Mutating an antibody Fv against a DUF3846 domain-containing protein

The target is a DUF3846 domain-containing protein from Bacillota.

Target sequence: MSDNLLTVLVVEPGKPPYPRQIQDTLHAMQEIIGGDIEATYPYEDPVALVFNSSGKFTGLQPNRLLRLENGDPYDVVCGTFFLAGLGGETFVSLTPEQLRKYESLYSREMLFPLPKKKERKNEHER

Starting Fv, numbered sequentially along each chain: VH: QVQLVQSGAEVKKPGASVKVSCKAFGYIFTIHKMHWVRQAPGQGLEWVGWIDPLLGLTRYAQKFQGRVTMTRDTSISTAYMELSRLRSDDTAVYYCARENSTGGSRLDSWGQGTMVTVSS VL: DIQMTQSPSSVSASVGDRVTIACQASQYIVRDLNWYQQRPGKAPQLLIYAASILQSGVPSRFSGSGSGTDFTLTINSLQPEDFATYYCQQSRGSSWTFGGGTKLEIK

Modelled complex:
Amino acid sequence: MSDNLLTVLVVEPGKPPYPRQIQDTLHAMQEIIGGDIEATYPYEDPVALVFNSSGKFTGLQPNRLLRLENGDPYDVVCGTFFLAGLGGETFVSLTPEQLRKYESLYSREMLFPLPKKKERKNEHER
Amino acid sequence: QVQLVQSGAEVKKPGASVKVSCKAFGYIFTIHKMHWVRQAPGQGLEWVGWIDPLLGLTRYAQKFQGRVTMTRDTSISTAYMELSRLRSDDTAVYYCARENSTGGSRLDSWGQGTMVTVSS
Amino acid sequence: DIQMTQSPSSVSASVGDRVTIACQASQYIVRDLNWYQQRPGKAPQLLIYAASILQSGVPSRFSGSGSGTDFTLTINSLQPEDFATYYCQQSRGSSWTFGGGTKLEIK
């Protein structure tokens, strides 16, 4: 039984992202997420976004925006999520380049509980 | 070119089950959810659910919970939808559709549809 | 579940006309709204995703707008091949849902 450890990037609401090694098992992923999981593939990179499948129903905190290539937001991810690499038919570790890219992205684009200075409609949770 | 090819039409009696297949071509099968959408004659589109082929996870619309099972065989890039305890109002064309989630989640490729007729 | 309300349910128009179809979500869906065209006897085809992005190969006479709860599909300068039923669909909720459809008849 070889350990299949994945280096993933964990993104918690209101906190900077951090890398973490996890076992490549449903249980380990559910422990990070805090519930049932779902994956989506919103990036051009071979990277999966793994998140809480019931986050909208359970009122999880808005975490990060998903954006179009032009920068416009199109969705909000709620609760803790993580990024994992895609290697054909399995998850794989994020590469150092992917870690650097997404650490930078999700350090810059944190959602905070404070309202924005200019009045505009707040993004709803996922 | 992305293509989804579904199994042929089915005629069933009430109380039976039906299993529709959807074979995928031209893309990496495991990194796109496969959705199932049905359309009763003369009616609109109704979402049935999806399967994530990589993880084997599923999500079903509430009205089908307990009667639908979605599965896949990644070795032949094929998704399946099984609907049990059929009723006459399950008569519909059943479509598989591929989710593309890059830059927004949408159904960017559809199968040709499978007519399922439930009659006494 | 997020309910999608489409209006009108049907519309008749002439070639060259401008047609607008409305779609309203029962909850805020940001821009997670897609539009599909279904020609008689055919499978649906994606027209617009993320409220306003044209799918590859779709003619530029189609456009989408809106965010939040109110969305619009516009067809400028209708063509005979635009005779079809149009559906909006939201992809934000845990269950995906379609609008009731708008049948476009060309005179």
């Amino acid at each position: 039984m070889s350990d299949n450890l994945l280096t993933v990037l964990v993104v918690e609401p209101g906190k900077p992202p951090y890398p973490r090694q996890i076992q490549d098992t449903l249980h380990a992923m559910q422990e990070i997420i805090g519930g049932d999981i779902e994956a989506t593939y919103p990036y051009e990179d071979p990277v999966a976004l793994v998140f809480n499948s019931s986050g909208k129903f359970t009122g999880l905190q808005p975490n990060r925006l998903l954006r179009l290539e032009n920068g416009d937001p199109y969705d909000v991810v709620c609760g803790t999520f993580f990024l994992a690499g895609l290697g054909g038919e399995t998850f794989v570790s994020l590469t150092p380049e992917q870690l650097r890219k997404y650490e930078s992205l999700y350090s810059r684009e944190m959602l905070f509980p404070l309202p924005k200075k200019k009045e505009r409609k707040n993004e709803h949770e996922r | 070119q992305v293509q989804l090819v579904q199994s042929g039409a089915e005629v069933k009696k009430p109380g039976a089950s039906v299993k529709v297949s959807c074979k995928a071509f031209g893309y990496i099968f495991t990194i796109h959810k496969m959705h199932w959408v049905r359309q009763a004659p003369g009616q609109g589109l109704e979402w049935v659910g999806w399967i994530d082929p990589l993880l084997g996870l599923t999500r079903y619309a509430q009205k089908f919970q307990g009667r639908v099972t979605m599965t896949r065989d990644t070795s032949i890039s094929t998704a399946y939808m099984e609907l049990s305890r059929l009723r006459s109002d399950d008569t519909a064309v059943y479509y598989c559709a591929r989710e593309n989630s890059t830059g927004g989640s949408r159904l960017d490729s559809w199968g040709q549809g499978t007519m399922v007729t439930v009659s006494s | 579940d997020i309910q999608m309300t489409q209006s009108p349910s049907s519309v008749s128009a002439s070639v060259g006309d401008r047609v607008t179809i409305a779609c309203q979500a029962s909850q805020y869906i940001v821009r997670d709204l897609n539009w599909y065209q279904q020609r008689p006897g055919k499978a649906p085809q994606l027209l617009i995703y993320a409220a306003s992005i044209l799918q590859s190969g779709v003619p530029s006479r189609f456009s989408g707008s809106g965010s939040g709860t109110d969305f619009t599909l516009t067809i400028n300068s209708l063509q005979p091949e635009d005779f079809a039923t149009y559906y909006c669909q939201q992809s934000r909720g845990s269950s995906w849902t379609f609008g009731g459809g708008t049948k476009l008849e060309i005179k």

Every structure and binding effect described here is a computed prediction, and nothing has been measured.

1. The first variant puts threonine in place of heavy-chain Asp52, a CDR-H2 residue that hydrogen bonds to target Tyr41. In the prediction, it looks like a large step backward from the starting Fv, which remains the working design. No reliable bound structure emerges, but branched, neutral threonine may be unable to reproduce the carboxylate's hydrogen bond.

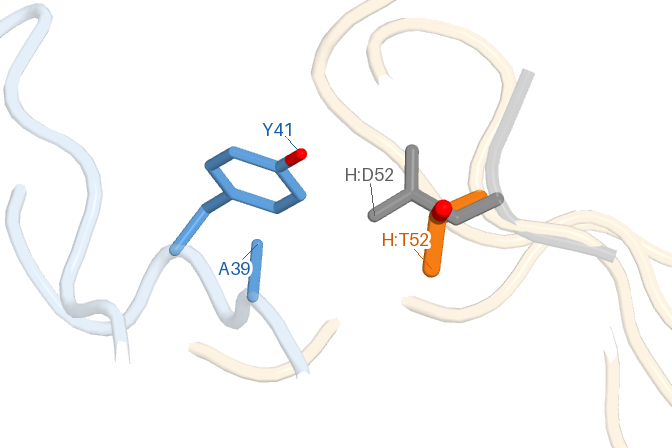
Threonine (new, orange) in place of heavy-chain Asp52 (old, gray), with target Ala39 and Tyr41 in blue. Here and below, any dashes link polar atoms that lie close in one sampled model; only those that persist from model to model count as bonds in the text.

2. Next comes proline in place of light-chain Val30, which rests against target Tyr74 and Asp75 from CDR-L1. The modelled variant binds about as well as the working design and is set aside. Proline holds no consistent contact, suggesting that the valine's packing contributes little.

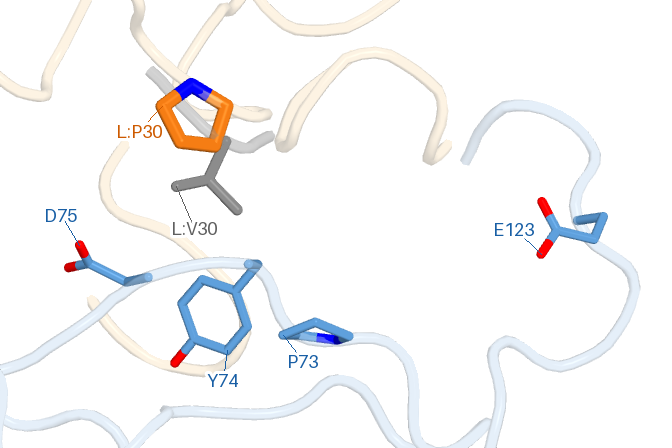
Proline in place of light-chain Val30, with target Pro73, Tyr74 and Asp75.

3. Glycine in place of heavy-chain Ile31 removes a CDR-H1 side chain that touches target Leu86. Predicted binding matches the working design, so isoleucine stays. Glycine only grazes target Tyr41 and Leu86, while other heavy-chain residues gain packing on Tyr41 and Ile37 but lose it on Glu89, along with a hydrogen bond to Tyr41. These shifts may cancel out.

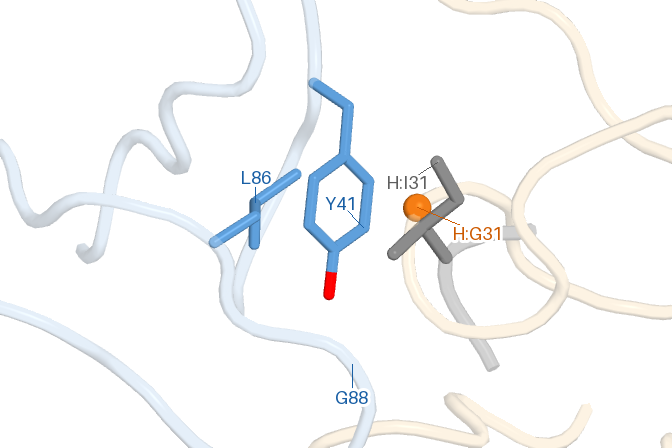
Glycine in place of heavy-chain Ile31, with target Tyr41, Leu86 and Gly88.

4. Glutamine in place of heavy-chain Leu54 alters a CDR-H2 residue lying against target Glu89, Thr90 and Phe91. Its computed binding is judged worse, and the mutation is dropped. The bound arrangement is uncertain, though a polar amide may be a poor partner for the phenylalanine ring.

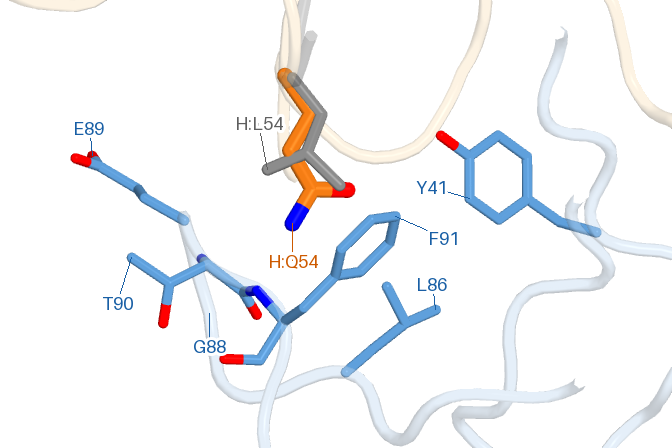
Glutamine in place of heavy-chain Leu54, overlaid on the earlier design's pose, with target Glu89, Thr90 and Phe91.

5. Phenylalanine in place of heavy-chain Asp52 exchanges the hydrogen-bond partner of target Tyr41 for an aromatic ring. The prediction is sharply reduced binding, so aspartate stays. There is no dependable model of the complex, but the ring cannot make the same bond and may be too bulky.

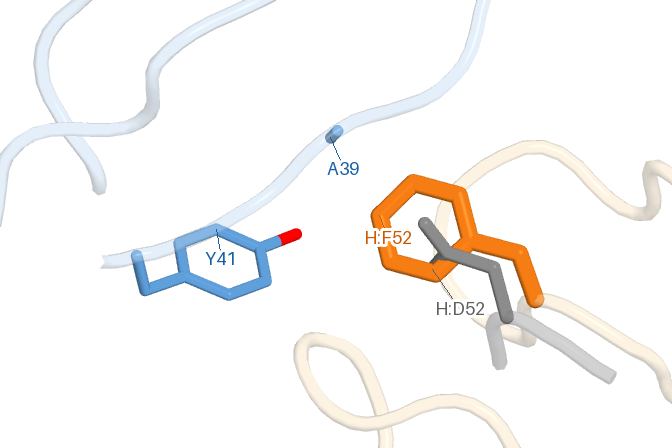
Phenylalanine in place of heavy-chain Asp52, with target Ala39 and Tyr41.

6. This variant has tyrosine in place of heavy-chain Lys33, which reaches from CDR-H1 to lie along target Glu38, form a salt bridge with it and hydrogen bond to the Ala39 backbone. The expected effect is strongly unfavorable, and lysine is retained. Tyrosine cannot be placed with confidence; losing the charge pair is a likely cause of the decline.

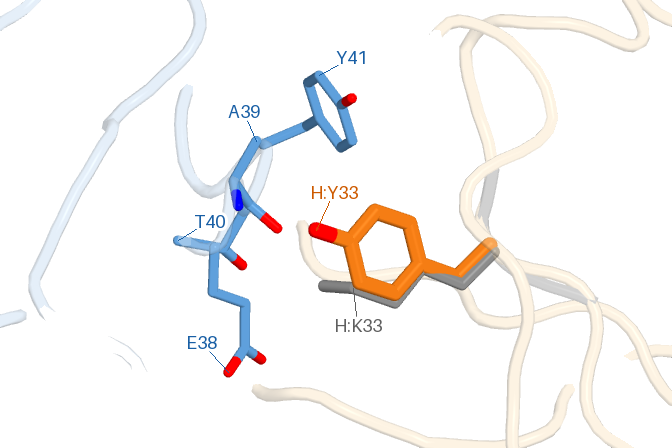
Tyrosine in place of heavy-chain Lys33, overlaid on the earlier design's pose, with target Glu38 and Ala39.

7. Glutamine in place of heavy-chain Asp52 puts a longer, neutral side chain where aspartate bonds to target Tyr41. As modelled, this looks like a major setback and is discarded. The complex is again uncertain. Since threonine, phenylalanine and glutamine all fare badly, the site seems to need aspartate's short reach, its charge or both.

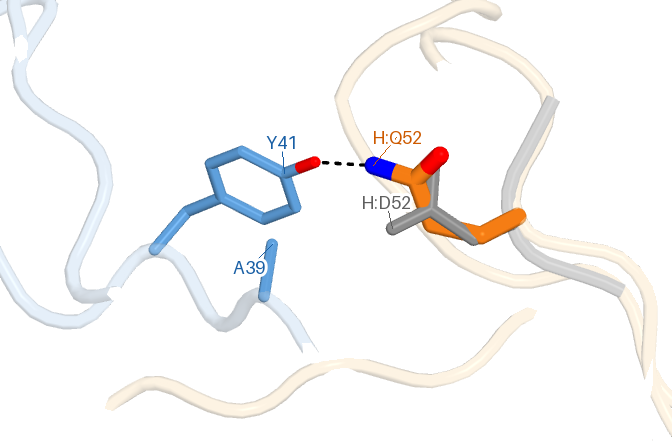
Glutamine in place of heavy-chain Asp52, with target Ala39 and Tyr41.

8. Alanine in place of heavy-chain Leu54 shortens the side chain that meets target Glu89, Thr90 and Phe91. The variant behaves as an improved binder in the prediction and becomes the working design. Alanine keeps only the Phe91 contact, but heavy-chain Asp52 now nestles against target Tyr41, and heavy-chain Thr102 bonds to the backbone of target Pro42. Light-chain Asp32 loses its close approach to the like-charged target Asp75, and light-chain Ile53 leaves target Leu68. The gain may come from this resettling of the Fv more than from alanine's own contact.

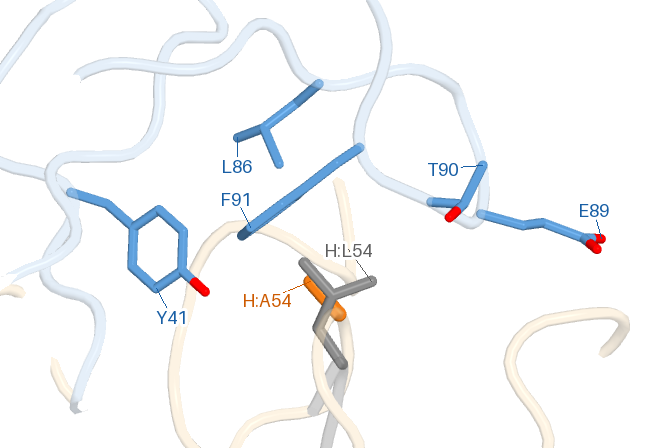
Alanine in place of heavy-chain Leu54, with target Glu89, Thr90 and Phe91.

9. Arginine in place of heavy-chain Thr30 changes a CDR-H1 residue that bonds to the backbone of target Gly88 and touches Glu89. Computed binding is level with the working design, which stays unchanged. Arginine bonds to the backbones of target Leu86 and Gly87 and leans on Gly88, apparently an even trade.

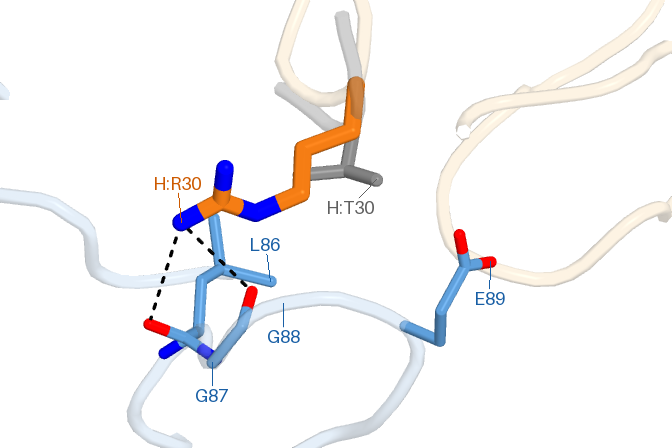
Arginine in place of heavy-chain Thr30, with target Leu86, Gly87, Gly88 and Glu89.

10. Valine in place of heavy-chain Ala54 adds two methyl groups at the contact with target Phe91. Predicted binding is judged far worse, so alanine stays. No trustworthy structure is available to explain the drop.

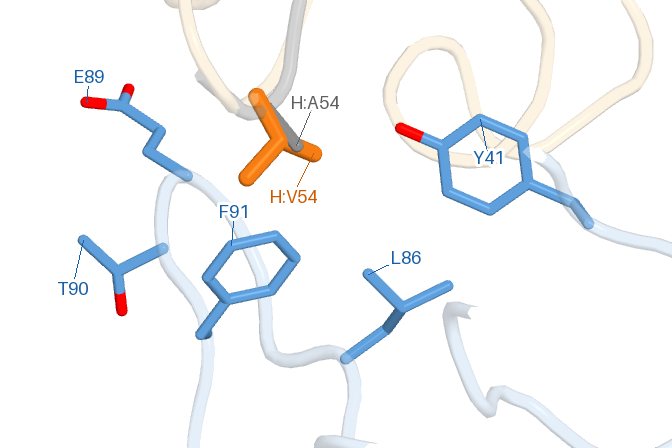
Valine in place of heavy-chain Ala54, with target Tyr41, Leu86 and Phe91.

11. Tyrosine in place of light-chain Arg92 changes CDR-L3. The arginine pairs with target Asp75 in the starting Fv, but in the working design it sits near the positively charged target Lys56. The prediction is greatly enhanced binding, and the mutation is carried forward. Tyrosine lies against target Lys56, Phe57 and Val76, and its backbone hydrogen bonds to Lys56, so it probably both relieves repulsion and covers a nonpolar patch. Elsewhere, heavy-chain Arg59 trades its salt bridge with target Glu38 for a hydrogen bond to Ser53, while heavy-chain Thr102 gains a backbone bond with target Tyr41 and contact with Glu44.

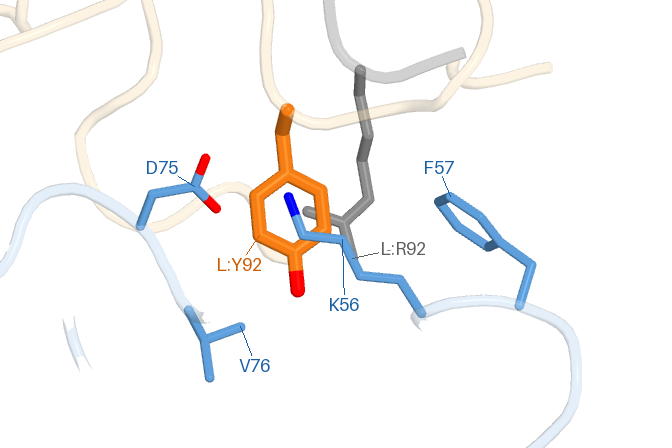
Tyrosine in place of light-chain Arg92, with target Lys56, Phe57, Asp75 and Val76.

12. Valine in place of heavy-chain Ala54 returns, now alongside light-chain Tyr92, with the alanine only brushing target Tyr41 and Glu89. The computed effect is neutral, and alanine is kept. Valine lightly touches those residues plus target Thr90 and Phe91. The contrast with variant 10 suggests that this position's tolerance depends on the rest of the interface.

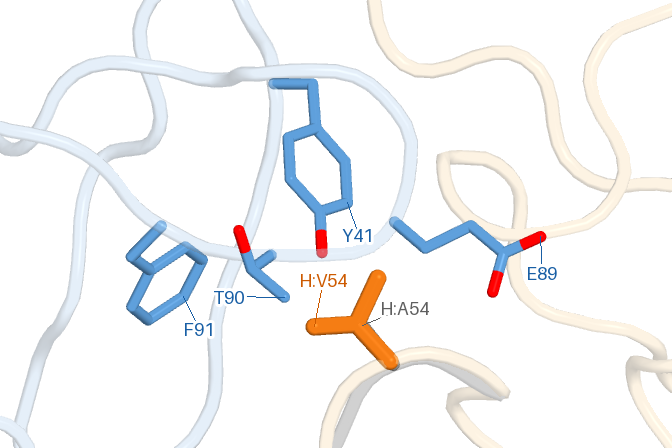
Valine in place of heavy-chain Ala54, with target Tyr41, Glu89, Thr90 and Phe91.

13. Phenylalanine in place of heavy-chain Ser101 alters a CDR-H3 residue that hydrogen bonds to target Thr40 and the Tyr41 backbone. In the model this looks like a long step backward, so serine stays. The ring rests on Tyr41, but both bonds disappear, and neighboring heavy-chain Thr102 loses its bonds to target Tyr41 and its contact with Glu44. Added bulk seems a poor substitute for this polar network.

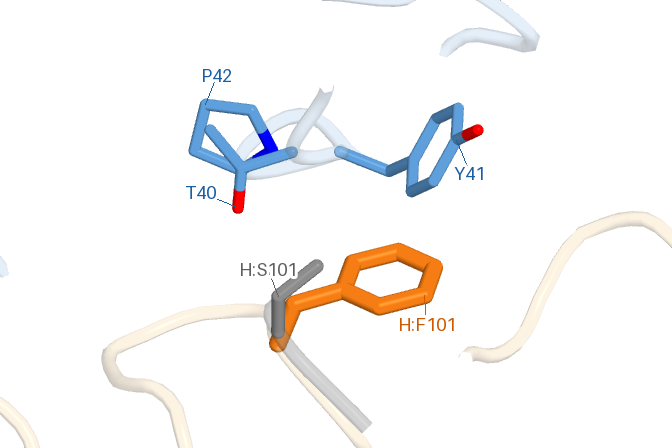
Phenylalanine in place of heavy-chain Ser101, with target Thr40, Tyr41 and Pro42.

14. Phenylalanine in place of heavy-chain Leu57 enlarges a CDR-H2 side chain that touches target Ile37. The variant behaves as an equivalent binder in the prediction and is not adopted. The ring keeps Ile37 and also reaches target Leu26, which suggests that leucine already supplies the useful hydrophobic contact.

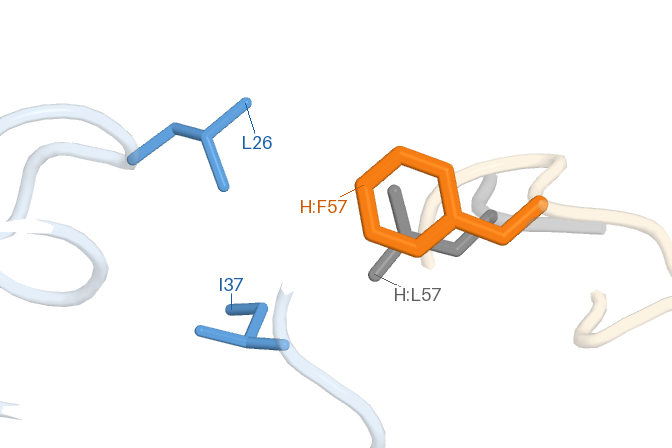
Phenylalanine in place of heavy-chain Leu57, with target Leu26 and Ile37.

15. Histidine in place of light-chain Tyr92 changes the ring that meets target Lys56, Phe57 and Val76. It is predicted to underperform the working design, so tyrosine stays. Histidine only skims Phe57, and the contact changes at heavy-chain Arg59 and Thr102 from variant 11 reverse. A smaller, more polar ring probably cannot cover the patch, implying that tyrosine does more than remove a charge.

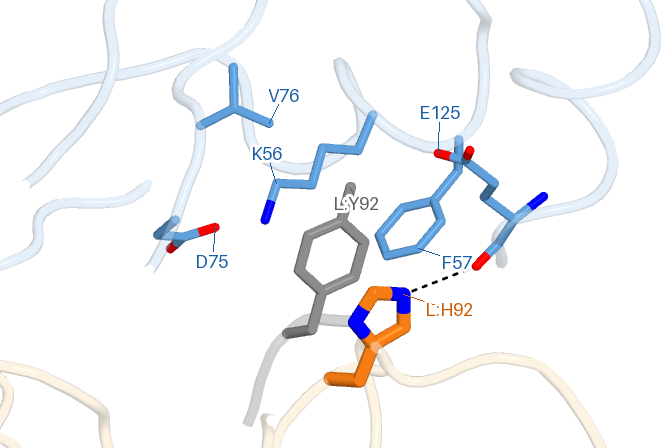
Histidine in place of light-chain Tyr92, with target Lys56, Phe57 and Val76.

16. Leucine in place of heavy-chain Ala54 puts the starting residue back where alanine scarcely reaches target Tyr41 and Glu89. Its computed binding is judged better, and it becomes the working design. Leucine again lies across target Glu89, Thr90 and Phe91. This reverses the preference in variant 8, perhaps because light-chain Tyr92 seats the Fv so that the larger side chain's packing pays off.

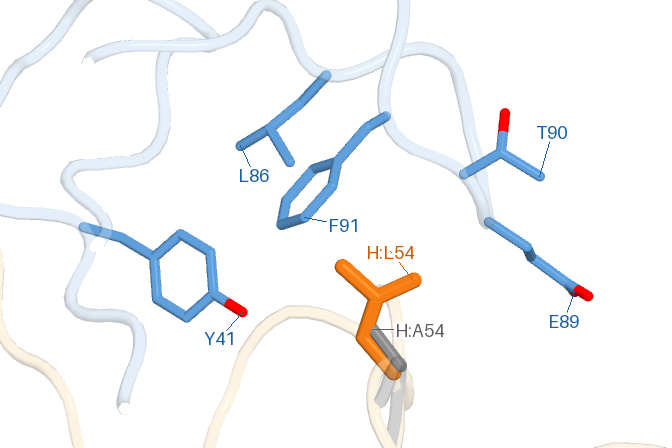
Leucine in place of heavy-chain Ala54, with target Glu89, Thr90 and Phe91.

Variant 16 is the best design overall, with a confidently modelled interface and far better predicted binding than the starting Fv. Its only net mutation is tyrosine in place of light-chain Arg92.

Final Fv: VH: QVQLVQSGAEVKKPGASVKVSCKAFGYIFTIHKMHWVRQAPGQGLEWVGWIDPLLGLTRYAQKFQGRVTMTRDTSISTAYMELSRLRSDDTAVYYCARENSTGGSRLDSWGQGTMVTVSS VL: DIQMTQSPSSVSASVGDRVTIACQASQYIVRDLNWYQQRPGKAPQLLIYAASILQSGVPSRFSGSGSGTDFTLTINSLQPEDFATYYCQQSYGSSWTFGGGTKLEIK

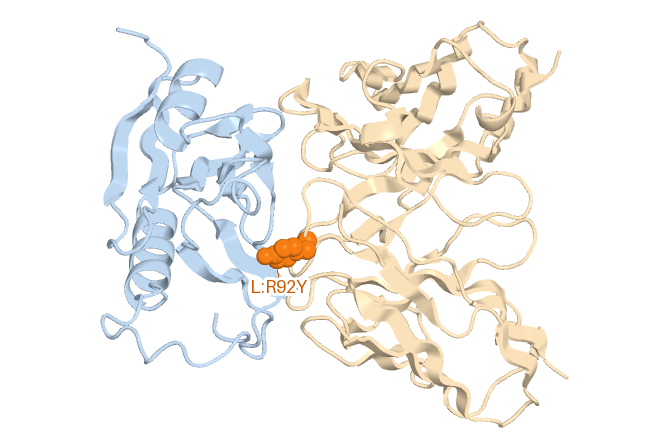
The final complex, with the target pale blue, the Fv pale orange and the mutated light-chain Tyr92 side chain as orange spheres.

Against this target, the predictions favor tyrosine at light-chain position 92, covering target Lys56, Phe57 and Val76, over arginine or histidine. They also favor specific polar residues facing target Glu38 to Tyr41: heavy-chain Lys33 for its salt bridge, small heavy-chain Ser101 for hydrogen bonding alongside Thr102, and heavy-chain Asp52. That aspartate has no steady target contact in the final model, yet every replacement tried is costly. Aromatic substitutions at these three positions are best avoided.

With light-chain Tyr92 present, the predictions favor leucine at heavy-chain position 54, against target Glu89 to Phe91, though that preference deserves rechecking whenever another contact changes. Heavy-chain positions 30, 31 and 57 and light-chain position 30 appear more forgiving, each accepting the one mutation tried with no clear change in predicted binding.